How does an antibody grip a helical surface where acids, bases and amides lie among a few greasy side chains? Every polar group it buries gives up water and needs a partner in return. That was the problem posed by our target, a J domain-containing protein from Fluviispira. All structures here were computed, and each verdict rests on a prediction about the interface, with no affinity measured.

The target sequence: MCSHFSDDDSFDERRIELEKKKQKKLEKQLRLKQKAELIQELQKIREHNTNCHHNFNLCLENSNKYPRGTLKWALEFLSAQADTDQEFLRKIYLERAQLWHPDKNNDKNHLAMQYLNEAWQIVKKNR

The starting antibody Fv: VH: EVKLEESGGGLVQPGGSMKLSCVASGFAFSIYIMNWVRQSPEKGLEWVAEILTKSFNYGTHYAESVKGRFTISRDDSKSSVYLQMNNLRPEDTGIYYCTRDEYDALAYWGQGTLVTVSA VL: DIVLTQSPASLAVSLGQRATISCRASESPPEGEKYFVNWFQQKPGQPPKLLIYSNDYLLSGVPARFSGSGSGTDFSLNIHPMEEDDIAMYFCQQEYNGVRTFGGGTKLEIK

Predicted starting complex, target first:
């Protein structure tokens, strides 16, 4: 009339499975958090590049850390790093050359185009 | 309006010398890399020389076929680029264009000046 | 120096049809580098005129019927639809390490 089960063995297996499930859930949450942080950082870089891309004075401000005419200055002015792909650097240059073209802007001294030409020539010759 | 006007071409004997000029107007000449390019029926279009801006100490580069014989120079105060050609050869015959570099390309061209090297 | 070989040397295309001009570089670009080709149009008695730069960027004021494509060693200029104003010589050009070279040209005519 009384059936007797070993609850300790069944209970231990159930507890172990619950702990494994908790651990997998925590690992998934950590991966999602790390992914979200990476996406947020990439969005900050994208927003910075977009703003600088349309604003010559911001590009100059970003490059102020380095002397004009150096490779580091040129890379910073182009919103790039030393390991930035050559094709991507070229795209940045070409898009800004179109946006900042003296014919489309009221800049008699062509100042934005002057700096852009200098920065591009520096990175082109050093890569 | 952007204009590039070459001059100084003509007839010259082999071994002779000639200086070409190109006067620019309608843009800020001093910020642009300038080039000479020549064209002949036998060889087609041939790049000859480039001259960089003041920021690069007016650095120059030459096609191998003209190195040591030709000298490119510029005078930013006159918005002008020059090509001094020495020890001319019949194969230097052609129309010589000056060009303004833009978009990393030879974007603007003058009308050209004819150079004929013949006995 | 990089030799650019254009083909065909001469091309006749009916009005409204597509003209395709090929440009091939003599060498593959070194690892991690790429070639960028410019395209020029030249009509009799005139200097060359830039149409396309950096493979596929259309210069402002050039009609949208012109387009460029390609990568590696193989590049193309396309004209569609073909118009009478497009009768000209066409040249490709590239720059590598400060040395610029041109293709031999393609004569484009109306059939």
């Amino acid at each position: 009339m009384c059936s007797h089960f070993s609850d300790d063995d069944s209970f231990d297996e159930r507890r172990i499975e619950l702990e494994k499930k908790k651990q997998k859930k925590l690992e998934k949450q950590l991966r999602l958090k790390q992914k979200a942080e990476l996406i947020q950082e990439l969005q900050k870089i994208r927003e910075h590049n977009t703003n600088c891309h349309h604003n010559f004075n911001l590009c100059l401000e970003n490059s102020n850390k380095y002397p004009r005419g150096t490779l580091k200055w040129a890379l910073e002015f182009l919103s790039a790093q030393a390991d930035t792909d050559q094709e991507f650097l070229r795209k940045i240059y070409l898009e800004r050359a179109q946006l900042w073209h003296p014919d489309k802007n009221n800049d008699k001294n062509h100042l934005a185009m002057q700096y852009l030409n200098e920065a591009w020539q520096i990175v082109k010759k050093n890569r | 309006e952007v204009k590039l006007e070459e001059s100084g071409g003509g007839l010259v004997q082999p071994g002779g010398s000639m200086k070409l000029s190109c006067v620019a107007s309608g843009f800020a000449f001093s910020i642009y890399i300038m080039n000479w390019v020549r064209q002949s029926p036998e060889k087609g279009l041939e790049w000859v020389a480039e001259i960089l801006t003041k920021s690069f100490n007016y650095g120059t580069h030459y096609a191998e076929s003209v190195k040591g014989r030709f000298t490119i120079s510029r005078d930013d105060s006159k918005s002008s680029v020059y090509l001094q050609m020495n020890n001319l050869r019949p194969e230097d015959t052609g129309i010589y264009y000056c060009t303004r570099d833009e978009y990393d390309a030879l974007a603007y061209w003058g009308q050209g000046t004819l150079v004929t090297v013949s006995a | 120096d990089i030799v650019l070989t254009q083909s065909p040397a001469s091309l006749a295309v009916s009005l409204g049809q597509r003209a395709t001009i090929s440009c091939r570089a003599s060498e593959s670009p070194p690892e991690g580098e790429k070639y960028f080709v410019n395209w020029f149009q030249q009509k009799p008695g005139q200097p060359p005129k830039l149409l396309i730069y950096s493979n596929d960027y259309l210069l402002s004021g050039v009609p949208a019927r012109f387009s460029g494509s390609g990568s590696g060693t193989d590049f193309s200029l396309n004209i569609h639809p073909m118009e009478e104003d497009d009768i000209a010589m066409y040249f490709c050009q590239q720059e590598y390490n400060g040395v610029r070279t041109f293709g031999g040209g393609t004569k484009l005519e109306i059939k």

H: and L: mark the antibody's heavy and light chains, and residues without a prefix belong to the target. Numbering is sequential along each chain. Each round was compared with the parent, the best design up to that point.

## Round 1

H:Y32R + H:I33L + H:S55N + L:K34R ranked far lower than the starting design. In the parent, H:Y32 grazed the target, H:I33 rested on Q121, H:S55 hydrogen-bonded to E118, and L:K34 formed a salt bridge with E87. Arginine preserved that positive charge, yet the variant could not be placed reliably, so its contacts were unknown.

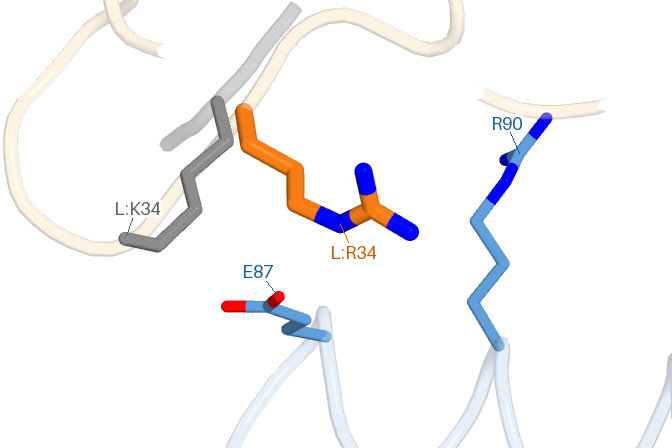
L:K34R near E87 and R90, laid onto the parent's pose, with the old side chain gray, the new one orange and target residues blue. Dashes in these pictures mark polar contacts in a single prediction; the text follows the consensus of the predictions, so the two can differ.

## Round 2

H:I33L + H:K54E + L:F36Y + L:G98D was predicted to improve binding. In CDR-L1, the ring at L:36 still lay against R90 after gaining a hydroxyl, while H:L33 touched Q121 more lightly than isoleucine had. Neither new acid found a steady partner. The contacts left the gain unexplained, and all four mutations were carried forward.

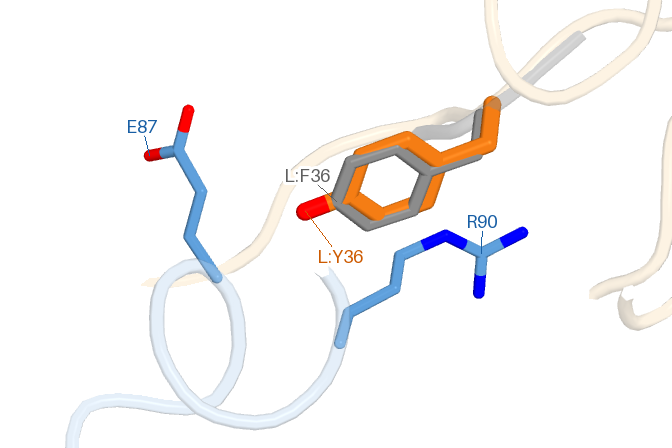
L:F36Y beside the target's E87 and R90.

## Round 3

H:Y32G + H:F56Y + H:E102S + L:E33D was predicted to impair binding severely, leaving no credible pose. H:F56 in CDR-H2 had covered E118, Q121 and I122, H:E102 had hydrogen-bonded to H101, and L:E33 had paired with R127. Shortening both acids may have put their partners out of reach.

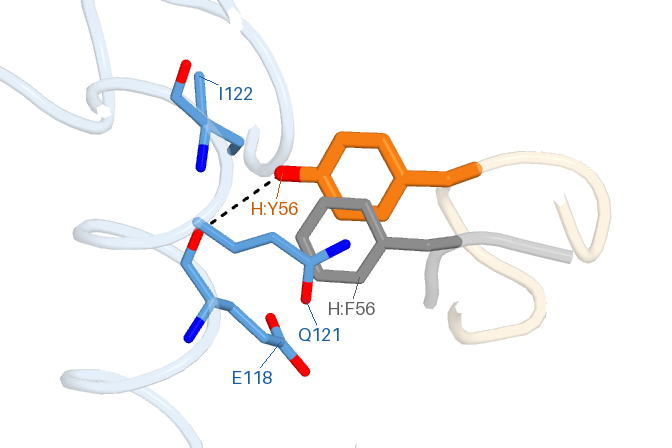
H:F56Y with E118, Q121 and I122.

## Round 4

With H:I31S + H:L33Q + H:Y103M + L:S54I, the design ranked much lower and its placement became uncertain. H:I31 had packed against M113 and Q114, H:Y103 against A97 and Q98, and L:S54 had hydrogen-bonded to R90. Serine offers less nonpolar surface and isoleucine has no hydroxyl, so both packing and bonding may have suffered.

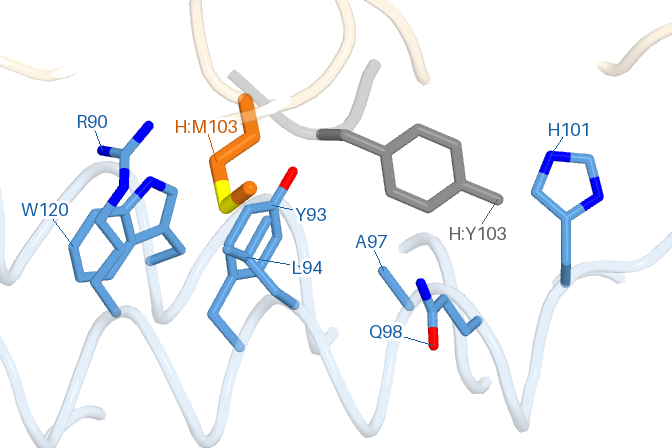
H:Y103M on the parent's pose, near Y93, L94, A97 and Q98.

## Round 5

L:K34R + L:Y36K + L:Y96Q + L:N97D also ranked far below the parent, without a dependable pose. The two CDR-L3 residues had only brushed R127, whereas L:K34 had paired with E87 and L:Y36 had leaned on R90. Replacing that ring with lysine could have set like charges side by side.

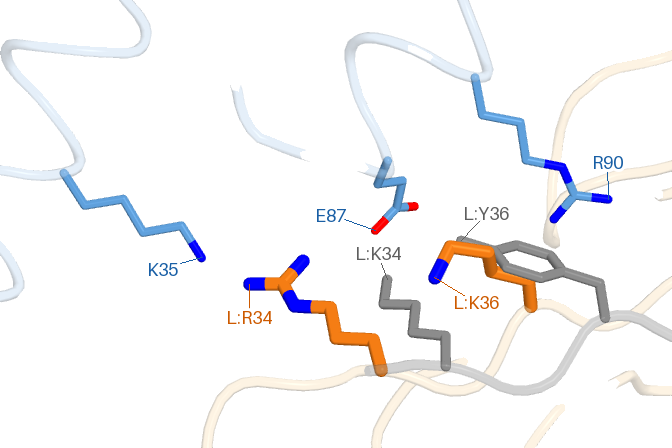
L:Y36K + L:K34R with the target's K35, E87 and R90.

## Round 6

A large loss of binding was predicted for H:S55P + H:Y103L + H:D104E + L:Y96R. The antibody adopted a different pose. H:D104 in CDR-H3 had bridged R90 and K124, but the longer glutamate hydrogen-bonded to W100. H:L103 also lay near W100, H:P55 lacked the bond to E118, and L:R96 reached the backbone of D103. These new contacts apparently could not replace the old ones.

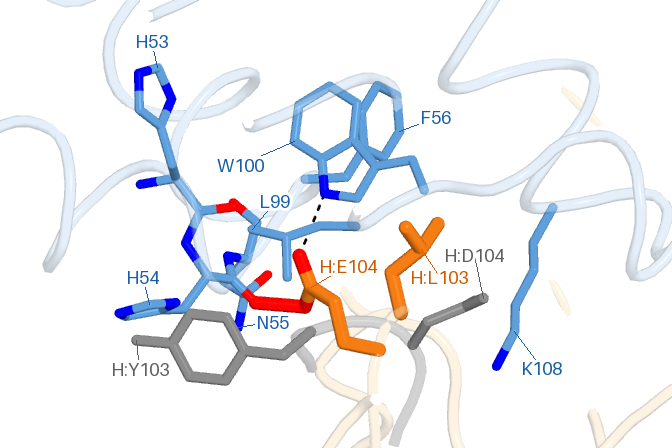
H:Y103L + H:D104E near H54, L99, W100 and K108, with the parent laid onto the new pose.

## Round 7

H:A28S + H:F56H + L:Y96Q + L:N97D fell far lower in the ranking, and no trustworthy pose emerged. H:A28 had touched H110, and H:F56 had covered I122 and its neighbours. Both became more polar, perhaps weakening that packing. The light-chain pair had also appeared in round 5, so it was equally suspect.

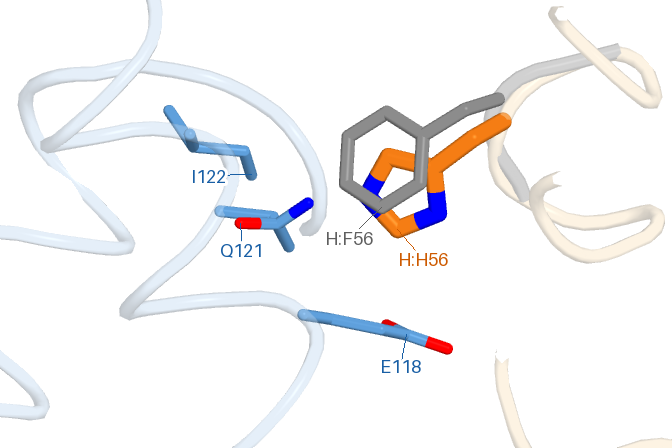
H:F56H on the parent's pose, beside E118, Q121 and I122.

## Round 8

H:R100Y + L:Y36Q + L:Y53N + L:S54Y was predicted to impair binding. The framework residue L:Y53 had packed on L94 and hydrogen-bonded to Q98, but asparagine merely grazed L94. Positions L:36 and L:54 kept only a faint touch on R90, and H:100 lost its light contact with H101. New bonds from H:D104 to W120 and L:Y57 to Q98 apparently did not compensate.

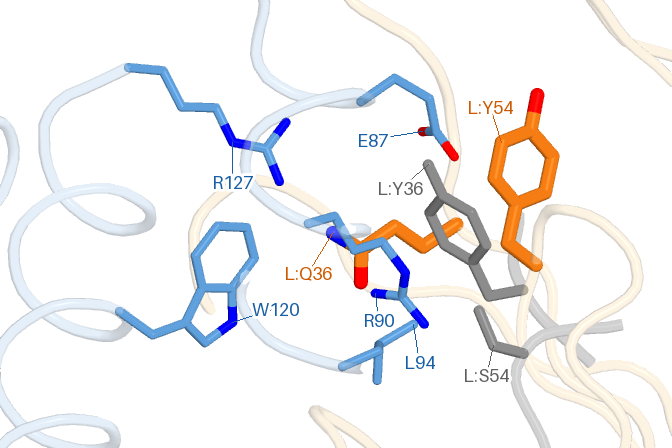
L:S54Y + L:Y36Q with E87, R90 and L94.

## Round 9

For H:I31H + H:F56M + L:Y36S + L:S54L, the ranking was much lower, with no convincing pose. The mutations altered the packing on M113 and I122 and removed both the ring and the hydrogen bond at R90. As in rounds 4 and 8, losing the small hydroxyl side chain at L:54 may have contributed.

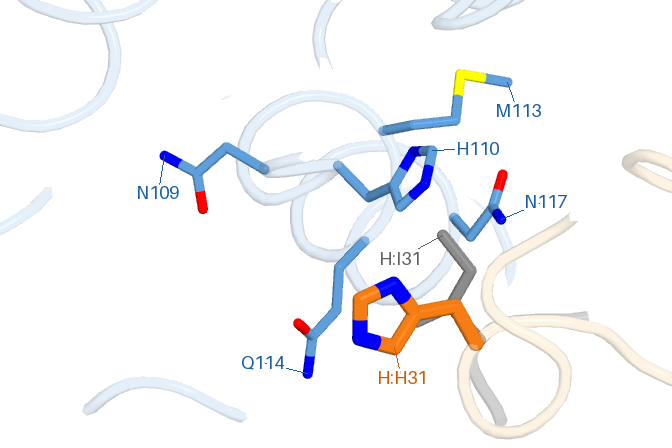
H:I31H on the parent's pose, near M113, Q114 and N117.

## Round 10

H:Y32D + H:F56L + H:L106P + L:K34Y ranked higher and became the new parent. The pose shifted. H:L56 packed on I122 and K125, where phenylalanine had covered E118, Q121 and I122. Leucine plausibly suited an isoleucine and the hydrocarbon stem of a lysine. L:Y34 stayed against E87 without the salt bridge, H:D32 grazed N117 and Q121, and H:P106 made no steady contact.

Elsewhere, H:I31 traded M113 and its backbone bond to N117 for packing on E118, while the H:L33 backbone bonded to Q121. No single mutation could be credited.

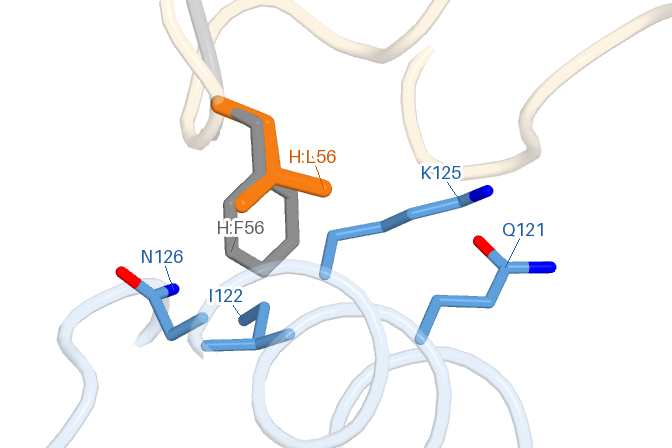
H:F56L near Q121, I122 and K125, with the previous parent laid onto the new pose.

## Round 11

H:R100V + H:Y103E + H:D104W + L:S54T was predicted to impair binding greatly, and the pose was unresolved. H:D104 had formed salt bridges with R90 and K124 and a hydrogen bond with W120. Bulky, neutral tryptophan could not supply that charge pairing. Glutamate at H:103 also removed a ring that had packed on A97 and H101.

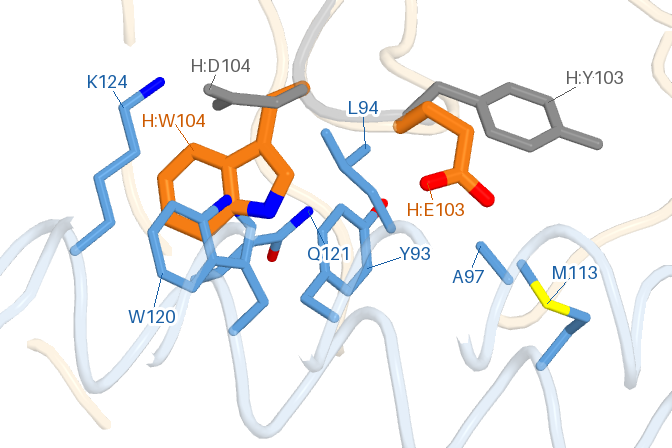
H:D104W + H:Y103E on the parent's pose, near Y93, A97, W120 and K124.

## Round 12

H:L52H + H:L56Y + L:Y53G + L:S60G ranked far lower, again without a reliable placement. Both leucines had packed against K125, and more polar rings may have fitted poorly there. The glycines stripped away the L:Y53 contacts with L94 and Q98 and the L:S60 hydrogen bond to D103.

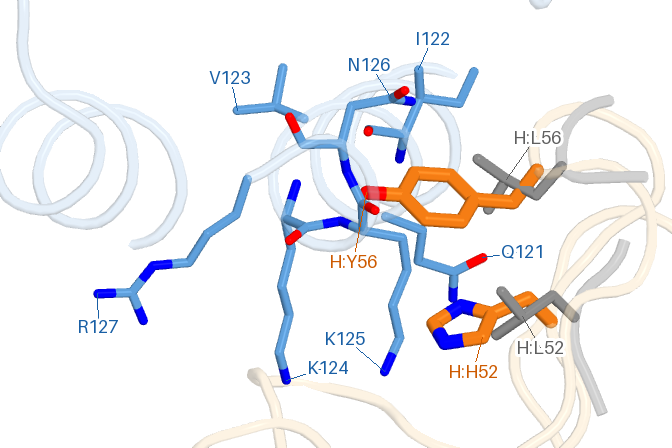
H:L56Y + H:L52H on the parent's pose, around I122 and K125.

## Round 13

The prediction for L:E33S + L:Y36T + L:S60D + L:D98T was sharply impaired binding. The pose shifted, and three polar links disappeared: L:Y36 to E87, L:S60 to D103, and the salt bridge from L:D98 to K125. L:T36 still touched R90 but was probably too short to reach E87, while L:D60 may have been repelled by D103.

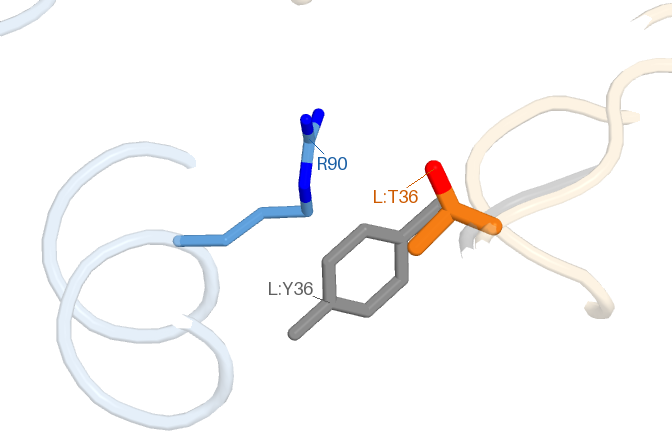
L:Y36T beside R90, with the parent laid onto the new pose.

## Round 14

H:I31T + H:L56W + H:E102L + L:E95D came out much lower, with no pose secure enough to interpret. H:E102 had hydrogen-bonded to H101 and N117, which a leucine side chain cannot do, and L:E95 had bridged K124 and K125. Aspartate may have fallen short of those lysines, and tryptophan may have crowded I122.

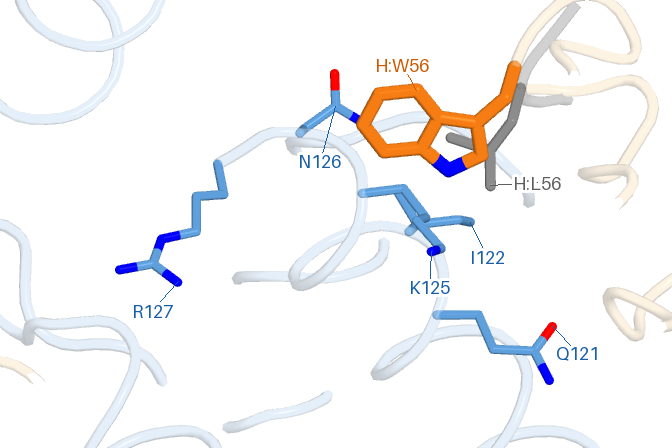
H:L56W on the parent's pose, near I122 and K125.

## Round 15

H:A28L + H:E102G + L:E33D + L:Y57G ranked lower than the parent. H:G102 only brushed Y93, having lost the bonds to H101 and N117 and the packing on M113. L:G57 gave up L94 and Q98, and L:D33 had no steady contact. A new backbone bond from H:L28 to Q114 seemingly could not offset those losses.

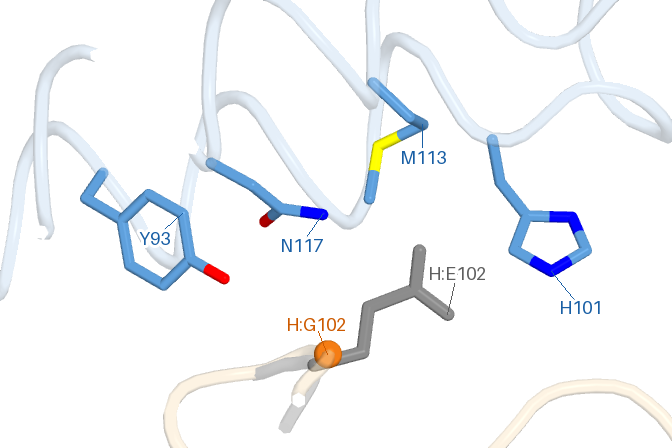
H:E102G with Y93, H101, M113 and N117.

## Round 16

H:E102A + H:Y103F + L:Y34L + L:S60L was predicted to impair binding. H:F103 kept its packing and its backbone bond to Y93, and L:L34 still touched E87. However, the hydrogen bonds from H:102 to H101 and N117, H:103 to H101, and L:60 to D103 were gone. Packing alone seemed insufficient on this polar patch.

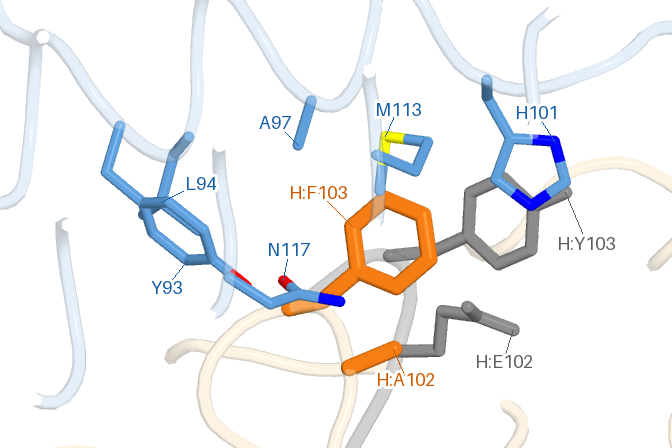
H:Y103F + H:E102A near Y93, A97, H101 and N117.

## The overall best

The round 10 design, which also carried the round 2 mutations, ranked far higher than the start. Its predicted interface was moderately confident.

Its sequence: VH: EVKLEESGGGLVQPGGSMKLSCVASGFAFSIDLMNWVRQSPEKGLEWVAEILTESLNYGTHYAESVKGRFTISRDDSKSSVYLQMNNLRPEDTGIYYCTRDEYDAPAYWGQGTLVTVSA VL: DIVLTQSPASLAVSLGQRATISCRASESPPEGEYYYVNWFQQKPGQPPKLLIYSNDYLLSGVPARFSGSGSGTDFSLNIHPMEEDDIAMYFCQQEYNDVRTFGGGTKLEIK

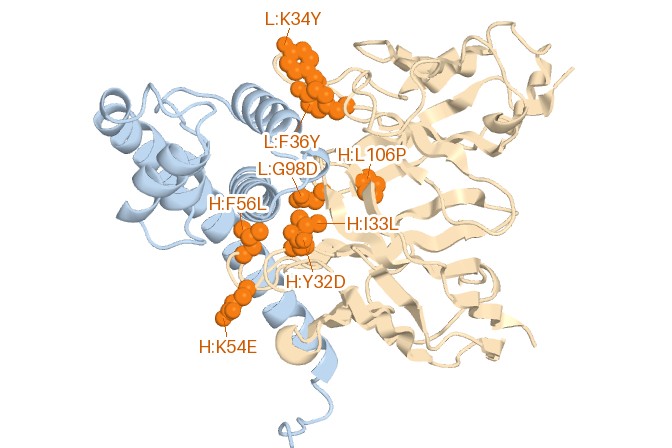
The final complex, with the target pale blue, the binder pale orange and side chains that differ from the start as orange spheres.

So what did this target want? Mutations always came in groups, so the preferences at single positions are inferences. The predictions favored acids facing the basic residues: H:D104 at R90 and K124, L:E95 at both K124 and K125, and H:E50 and L:D98 at K125. They favored hydrogen-bonding side chains around H101 and N117, supplied by H:E102 and H:Y103, and serines at L:54 and L:60 for R90 and D103.

For packing, they favored tyrosines at L:34 and L:36 along the E87 and R90 patch, and at L:53 and L:57 over L94 and Q98. Aliphatic side chains suited the rest, with H:I31 against Q114 and E118, H:L52 against K125, and H:L56 against I122 and K125.

The predictions argued against trimming those tyrosines, stripping out polar partners, putting a large ring at H:56 in the final pose, or assuming that an acid of a different length would do the same job.